# Side-chain swaps in a minibinder against a MazG domain protein

The binder covered a mostly helical, strongly acidic surface of its target, the NTP pyrophosphohydrolase MazG putative catalytic core domain-containing protein. Glutamates there lay among nonpolar and aromatic side chains, with a loop along one edge.

Target sequence: MMLSTRERCRAGVVVSGVVQDRRERIGTRPGRGPGRAEGHGGIIVTITNRQVAEHAFLLPLYEDDYFPDHVLDRGRAVLLRLCERIEAERPGDLAALYRMTEGATEEFNALEAEFEAAGSEIETVAREEIGEAFWFIAQAYGFADADGEQLIAAREW

Starting minibinder, 66 residues: QFKNVSEKKREELRKIAEKLLRKYPKREEFFDEYDKVAAGMNFKDHRVLFKELYKLYREHLKKLAQ

Modelled complex:
Amino acid sequence: MMLSTRERCRAGVVVSGVVQDRRERIGTRPGRGPGRAEGHGGIIVTITNRQVAEHAFLLPLYEDDYFPDHVLDRGRAVLLRLCERIEAERPGDLAALYRMTEGATEEFNALEAEFEAAGSEIETVAREEIGEAFWFIAQAYGFADADGEQLIAAREW
Amino acid sequence: QFKNVSEKKREELRKIAEKLLRKYPKREEFFDEYDKVAAGMNFKDHRVLFKELYKLYREHLKKLAQ
Repeated sequence: MMLSTRERCRAGVVVSGVVQDRRERIGTRPGRGPGRAEGHGGIIVTITNRQVAEHAFLLPLYEDDYFPDHVLDRGRAVLLRLCERIEAERPGDLAALYRMTEGATEEFNALEAEFEAAGSEIETVAREEIGEAFWFIAQAYGFADADGEQLIAAREW
Repeated sequence: QFKNVSEKKREELRKIAEKLLRKYPKREEFFDEYDKVAAGMNFKDHRVLFKELYKLYREHLKKLAQ
């Protein structure tokens, strides 16, 4: 379920009259509202792929009390940065894509300690949902033949 | 997406998930046993099983919160 008013306002500003540099210049407060932790509600998103921009990454984990929201916010940021990199660099084949997802997967490896510090861990449920997020990204950017295991092959979780 | 998995296969996976939930209702044990079952499955079946299993687990938790 999209947050109706806030999601609509954010999408409208990003899509129609993009003031990306304005939102970045505002100095938004960090970590306001889960899933919308774009601070003041004005963080400019540089992602142009509509399917990705509207996707609620890791939503099932936010709905599971076992996982701490603040660490999930960091995981969501990893996924969004991966999307931004794909848009900027336009990997030409699966091998190039897998090198980018390798980097993002290693960022998730680094998050393991933060999950543990909050009394959680990247285990079966998180692994499955993170893997699906990587697979979703590959599909959204036209890599229909991406291998789900290869996308997260560098995982230590 | 996993929509091309046959209805017969989907029902088999649902039965596996239901059996695991009845036998291992504690979160850690439930997912540990899922991992053992999933280790021998191909990617498509593995993802379908997880989706059904997590759905059932979430519904189970809602029922207990009643």

All structures and outcomes described here were computed, and none was measured in an experiment.

The binder's second and third helices lay against the target helix carrying T124, V125, R127, E128 and E132, and also reached target E63, D64 and Y66. Each variant was compared with its parent, the best design up to that point, and its swaps were carried forward only if it ranked higher. Swaps always refer to binder residues.

## 1. Y54->G

Y54, in the binder's third helix, hydrogen-bonded to target D64 and rested against V125. With glycine there, the variant ranked far lower, and the calculation could not place it reliably on the target. Removing the ring probably left a gap at the interface, and glycine may also have loosened the helix.

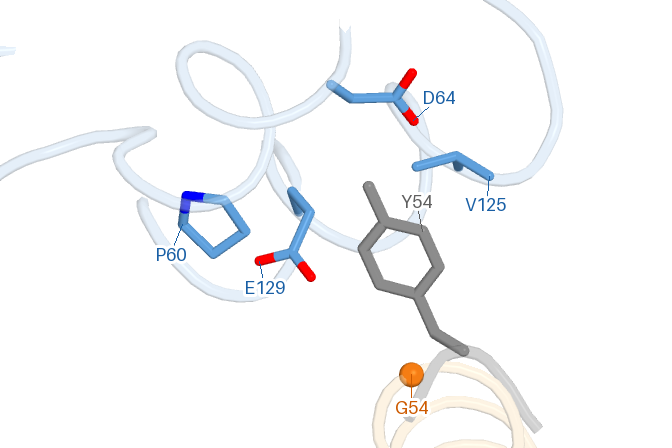
Y54->G overlaid on the parent's pose, with the old side chain in gray, the new residue in orange and target P60, D64, V125 and E129 in blue. Only one of the repeated predictions is pictured each time, with dashes for its possible hydrogen bonds; the discussion ignores those that don't recur across predictions.

## 2. R47->M

R47, also in the third helix, formed salt bridges with target E128 and E132 and a hydrogen bond to the E128 backbone. The modelled interface improved greatly with methionine, and this variant became the parent.

M47 lay against the same glutamates. The binder shifted, bringing its Q1, F2 and Y34 against target F136, E132 and E128, respectively. Glutamate has a nonpolar stem beneath its charge, and covering those stems with a flexible, uncharged chain may have allowed a better overall fit.

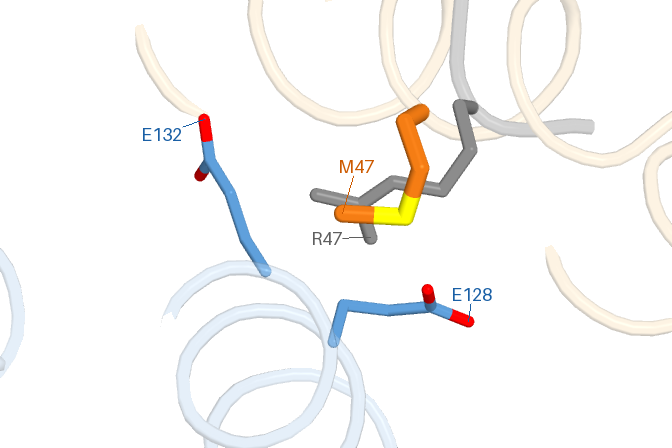
R47->M beside target E128 and E132.

## 3. K26->Q/R27->H

K26, in a binder loop, had no lasting contact with the target, while R27 in the second helix paired with target D64 and leaned on Y66. The calculation strongly disfavored this variant and found no dependable binding position. Histidine is shorter than arginine and mostly neutral, so losing the salt bridge was a plausible cause, although neither swap was tested alone.

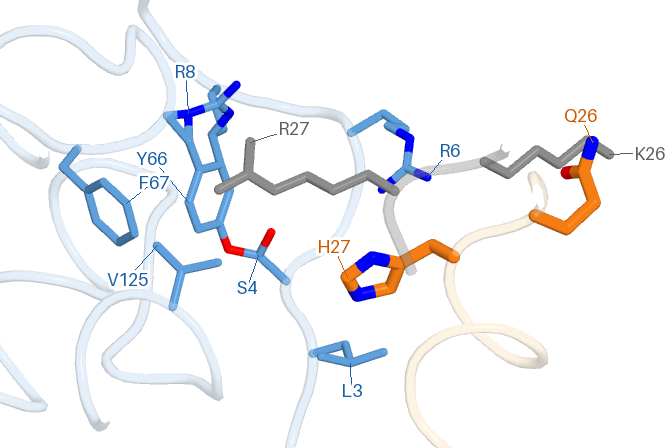
K26->Q/R27->H overlaid on the parent's pose, with target residues including Y66, F67 and V125.

## 4. Q1->H

The binder's first residue, Q1, hydrogen-bonded to target E132 and lay against W135 and F136. The histidine variant ranked far lower. H1 only grazed the two aromatic residues and lacked the hydrogen bond, suggesting that its compact ring could not follow the path of the flexible glutamine.

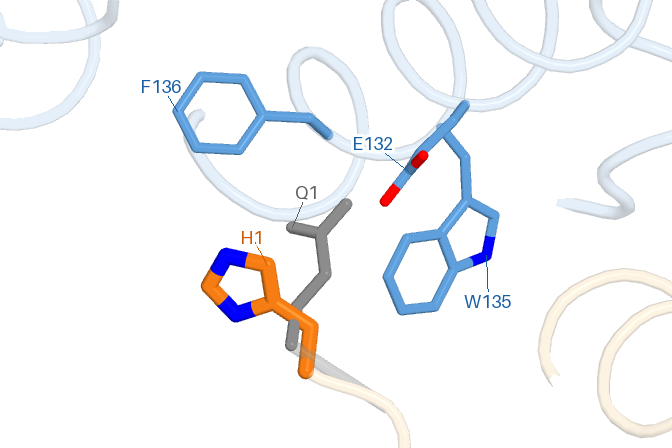
Q1->H with target E132, W135 and F136.

## 5. Q1->M

The same glutamine, touching target E132, W135 and F136, was swapped for methionine. The ranking was essentially unchanged, and Q1 stayed. M1 packed against all three residues, and binder Y54 gained contact with target E129. A flexible chain of similar reach could apparently do without the hydrogen bond.

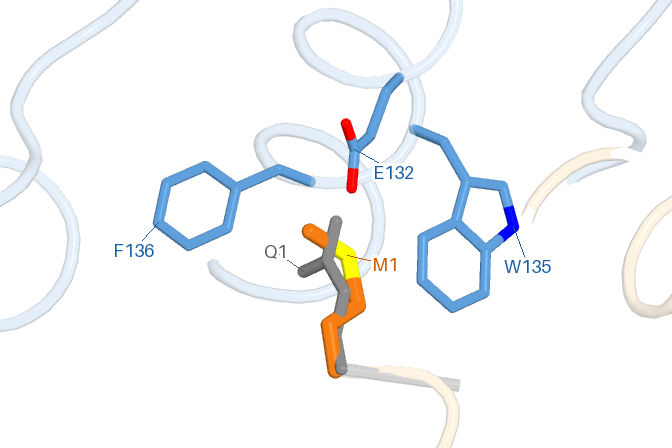
Q1->M with target E132, W135 and F136.

## 6. D35->E/M47->I

In the second helix, D35 formed a salt bridge with target R127 while sitting near the like charge of E128. Binder M47 covered target E128 and E132. Together, the swaps made the modelled interface deteriorate sharply.

E35 kept the bridge and added packing and a hydrogen bond at target T124, but I47 scarcely reached its glutamates. The binder moved, and its Q1, F2 and F43 lost packing on target F136, E132 and G148, respectively. Short, branched isoleucine may have been a poor substitute for methionine, though E35 could also have driven the shift.

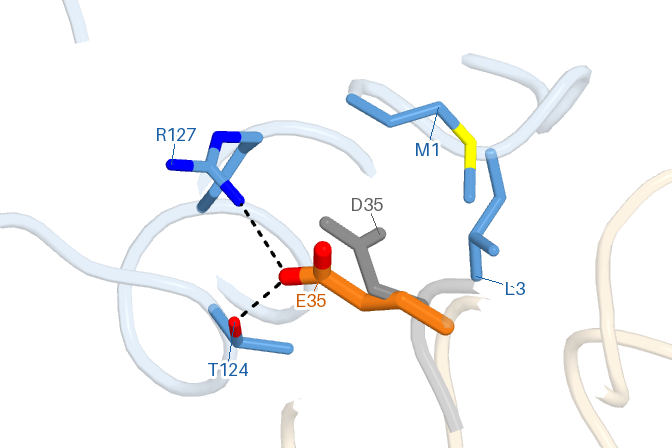
D35->E with target M1, L3, T124 and R127.

## 7. F2->Q/K51->H

F2, in the binder's opening loop, rested on target E132 and W135, and K51 in the third helix bridged to target E129 and E132. This variant ranked lower. Q2 made only glancing contact, H51 held no steady partner, and binder Q1 and M47 each lost some packing. New packing by binder H46 and Y54 apparently did not make up for losing an aromatic ring and a positive charge together.

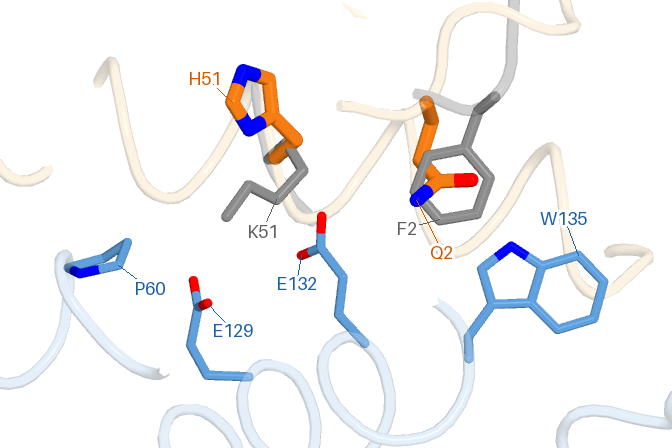
F2->Q/K51->H with target P60, E129, E132 and W135.

## 8. F31->Y/K44->Y

F31, in the second helix, sat on target T124 and V125, while K44 in the third only brushed target W135. The pair of tyrosines was disfavored by the calculation. Y31 kept the same partners and Y44 settled against target W135, but packing was lost between binder Q1 and target F136, and between binder Y54 and target D64. Those indirect losses may have mattered, but could not be assigned to either swap.

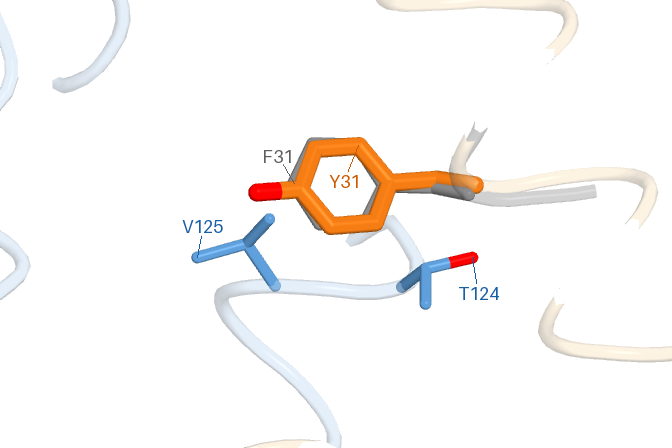
F31->Y beside target T124 and V125.

## 9. F50->W

From the third helix, F50 packed against target V125, E128 and E129 in the middle of the site. With tryptophan, the modelled interface deteriorated. W50 still touched the first two and hydrogen-bonded to the third, yet binder F2, M47 and Y54 lost packing on target E132, E128 and D64, respectively. The larger ring probably fitted at the expense of surrounding contacts.

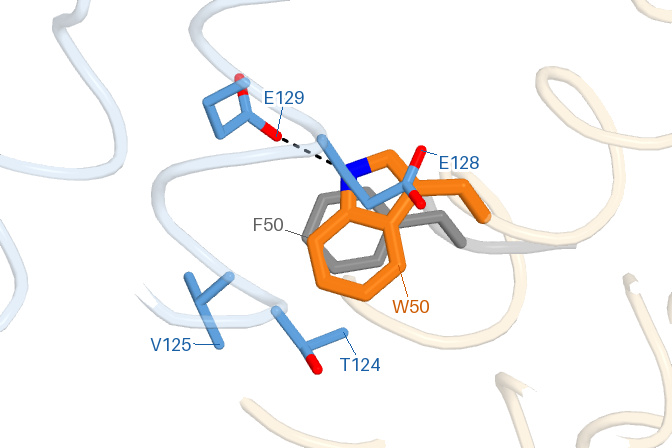
F50->W with target T124, V125, E128 and E129.

## 10. H46->K/F50->K

Lysines replaced two third-helix residues: H46, which hydrogen-bonded to target E128, and F50, which covered target V125, E128 and E129. The variant ranked far below the parent, and its placement on the target was uncertain. Positive charge might seem suited to an acidic surface, but it probably could not replace the central ring's nonpolar packing. The share owed to K46 remained unknown.

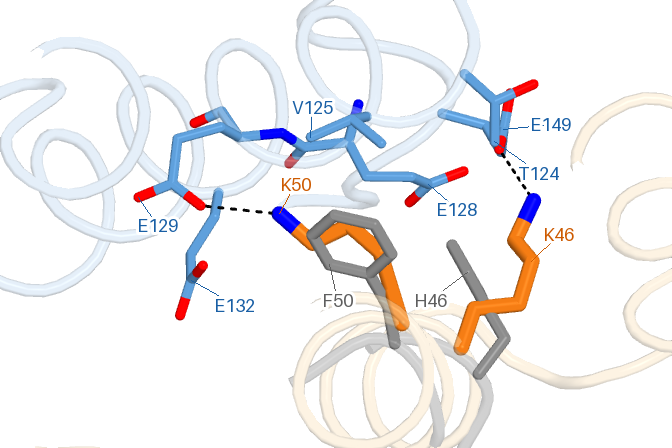
H46->K/F50->K with target residues including V125, E128, E129 and E149.

## 11. K44->E

Binder K44, in marginal contact with target W135, was changed to glutamate. The calculation favored the swap, and it was carried forward alongside M47.

E44 packed against W135, and binder Y54 gained contact with target E129, while binder Q1 lost its packing on target F136. Closer contact with the tryptophan may have helped. The target's overall acidity would have been a poor guide here, because the immediate neighbor was aromatic.

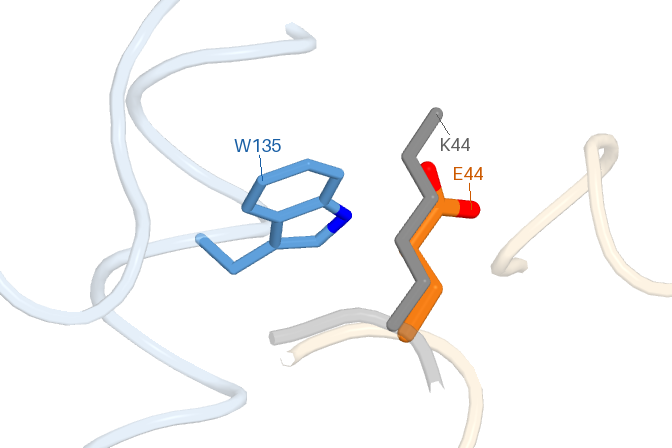
K44->E beside target W135.

## 12. E28->H/D35->Y

Both swaps lay in the second helix. E28 had no regular partner on the target, whereas D35 bridged to target R127 and both touched and hydrogen-bonded to T124. The modelled interface deteriorated markedly.

H28 stayed out of contact. Y35 touched target T124 but offered R127 only a hydrogen bond, and binder R27 lost its packing on target Y66 while gaining a bridge to E123. Losing the charge at position 35 may have contributed, although variant 6 had kept that charge and also fared badly.

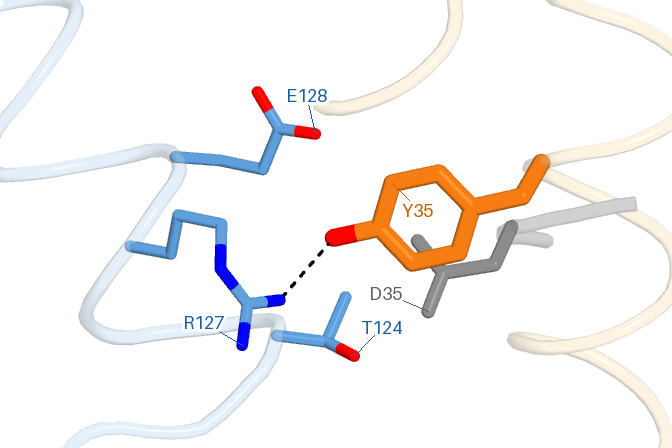
D35->Y with target T124, R127 and E128.

## 13. Y54->L

In this parent, Y54 spanned target P60, D64, V125 and E129, with a hydrogen bond to D64. Leucine was strongly disfavored. L54 merely skimmed target E129, binder R27 lost its hold on target D64 and Y66, and binder D35 lost its hydrogen bond to target T124. Nonpolar character alone seemed insufficient without the reach and flat face of a ring.

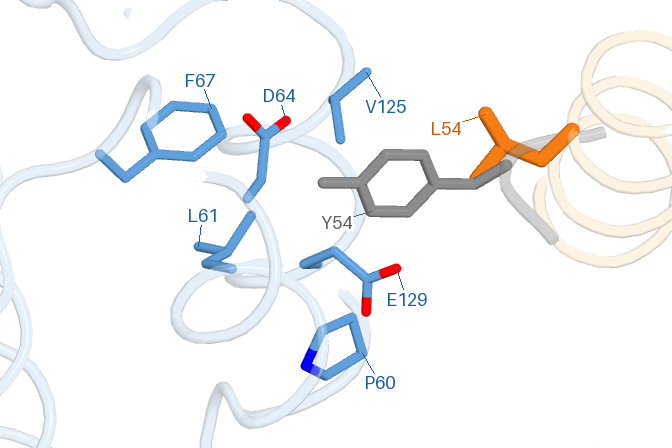
Y54->L with target P60, L61, D64, F67, V125 and E129.

## 14. E11->K/F30->L

Neither E11 in the binder's first helix nor F30 in its second made sustained contact with the target. The variant ranked higher and became the parent. K11 and L30 were likewise out of contact, so the interface did not explain the gain. Altered packing within the binder or a more positive net charge was possible, but the swaps were not tested separately.

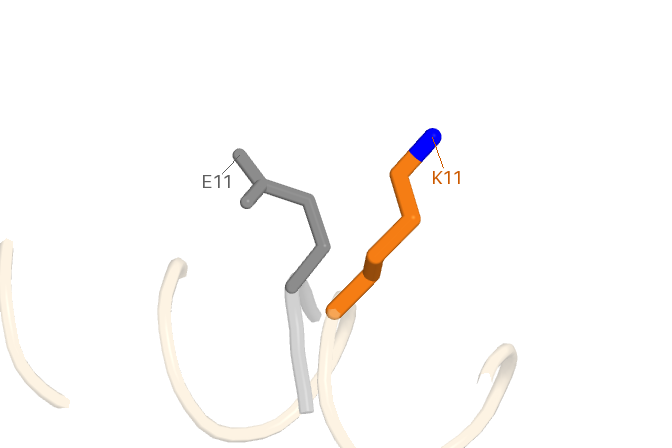
E11->K, with no target residue near enough to be drawn.

## 15. H46->R

Binder H46, hydrogen-bonded to target E128, was swapped for arginine. The variant ranked about level with the parent, which was retained. R46 formed salt bridges with target E128 and E149, and binder R58 gained a hydrogen bond to the backbone of target E63. The cost of drawing charged groups out of water may have offset these additions.

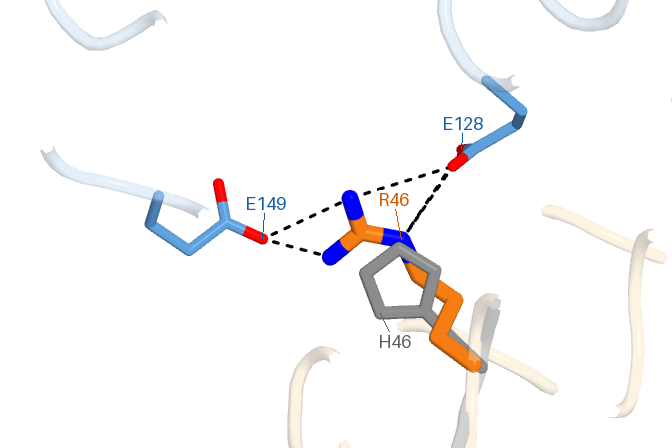
H46->R beside target E128 and E149.

## 16. F50->W/Y54->A

These binder rings sat a helical turn apart and shared target V125 and E129, with F50 also touching target E128 and Y54 reaching target P60 and D64. The double swap ranked lower.

W50 made the same contacts as in variant 9, A54 made no lasting ones, and binder R58 lost its bridge to target E63. Enlarging one ring apparently did not compensate for removing the other. The contacts left unclear why the decline was milder than with leucine at position 54.

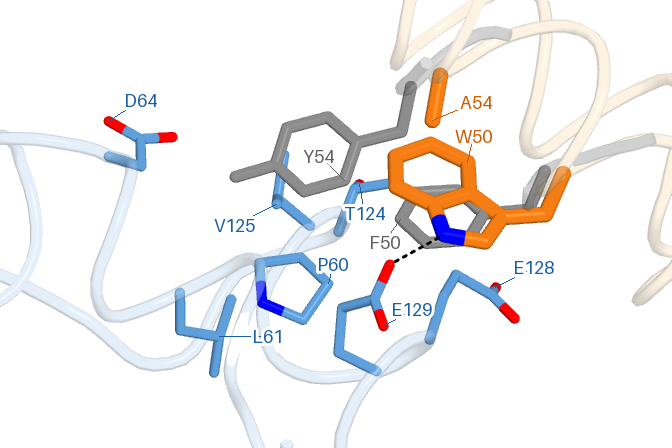
F50->W/Y54->A with target residues including P60, D64, V125, E128 and E129.

## 17. F50->N/R58->K

F50 lay across target V125, E128 and E129, while R58, farther along the third helix, touched target P60 and paired with E63. The calculation heavily disfavored this combination. K58 preserved the salt bridge and hydrogen-bonded to the backbone of target P60, but N50 retained only target E128. Reduced packing at position 50 seemed the likelier cause, though it was not isolated.

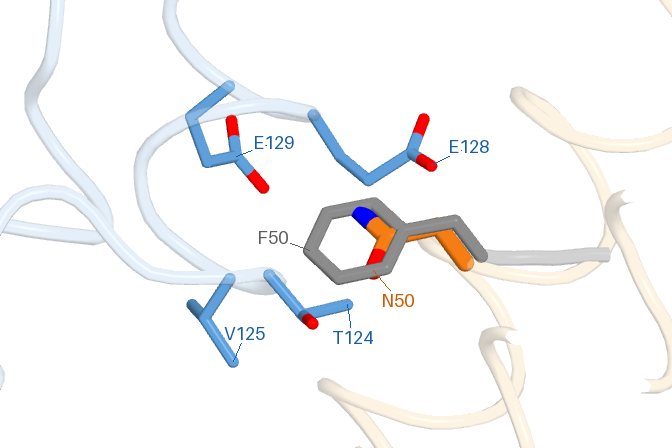
F50->N with target T124, V125, E128 and E129.

## 18. Y54->W

Tryptophan replaced binder Y54, which contacted target P60, D64, V125 and E129. The ranking hardly moved, so tyrosine stayed. W54 packed against target D64 and V125 without the hydrogen bond to D64. Set beside the glycine, leucine and alanine variants, this suggested that a large aromatic face mattered more than the hydroxyl.

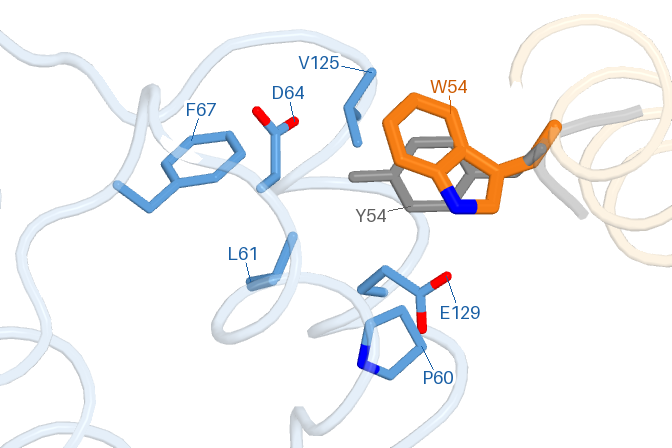
Y54->W with target P60, L61, D64, F67, V125 and E129.

## The resulting design and what the predictions favored

The best design was variant 14, carrying E11->K/F30->L/K44->E/R47->M. It ranked far above the starting design, and its interface was predicted with confidence.

Final sequence: QFKNVSEKKRKELRKIAEKLLRKYPKREELFDEYDKVAAGMNFEDHMVLFKELYKLYREHLKKLAQ

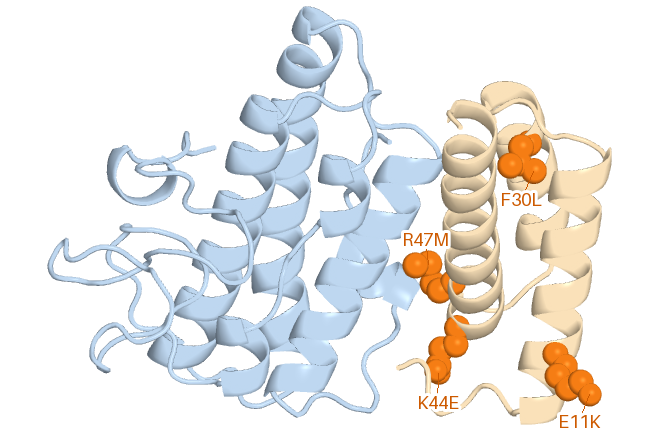
The whole final complex, with the target in pale blue, the binder in pale orange and side chains that differ from the start as orange spheres.

The predictions favored a nonpolar center even on this acidic target. Binder F31, Y34, F50 and Y54 together covered target T124, V125, E128 and E129. Phenylalanine fared best at binder position 50, while position 54 accepted tyrosine or tryptophan. At position 47, methionine lying across target E128 and E132 was much preferred to a salt-bridging arginine.

Around that center, the best design kept complementary charges: binder R27 with target D64, D35 with target R127, K51 with target E129 and E132, and R58 with target E63. Evidence for each came only from paired swaps. Binder F2, F43 and E44 packed against target W135, with glutamate preferred to lysine at position 44. Position 1 tolerated flexible glutamine or methionine, and position 46 histidine or arginine.

The calculations argued against small or aliphatic residues at binder position 54, tryptophan at 50 and histidine at 1. Less directly, they also disfavored polar residues at 50, isoleucine at 47 and removal of the outer salt bridges. Swaps that gained a local contact while disturbing several existing ones tended to rank lower.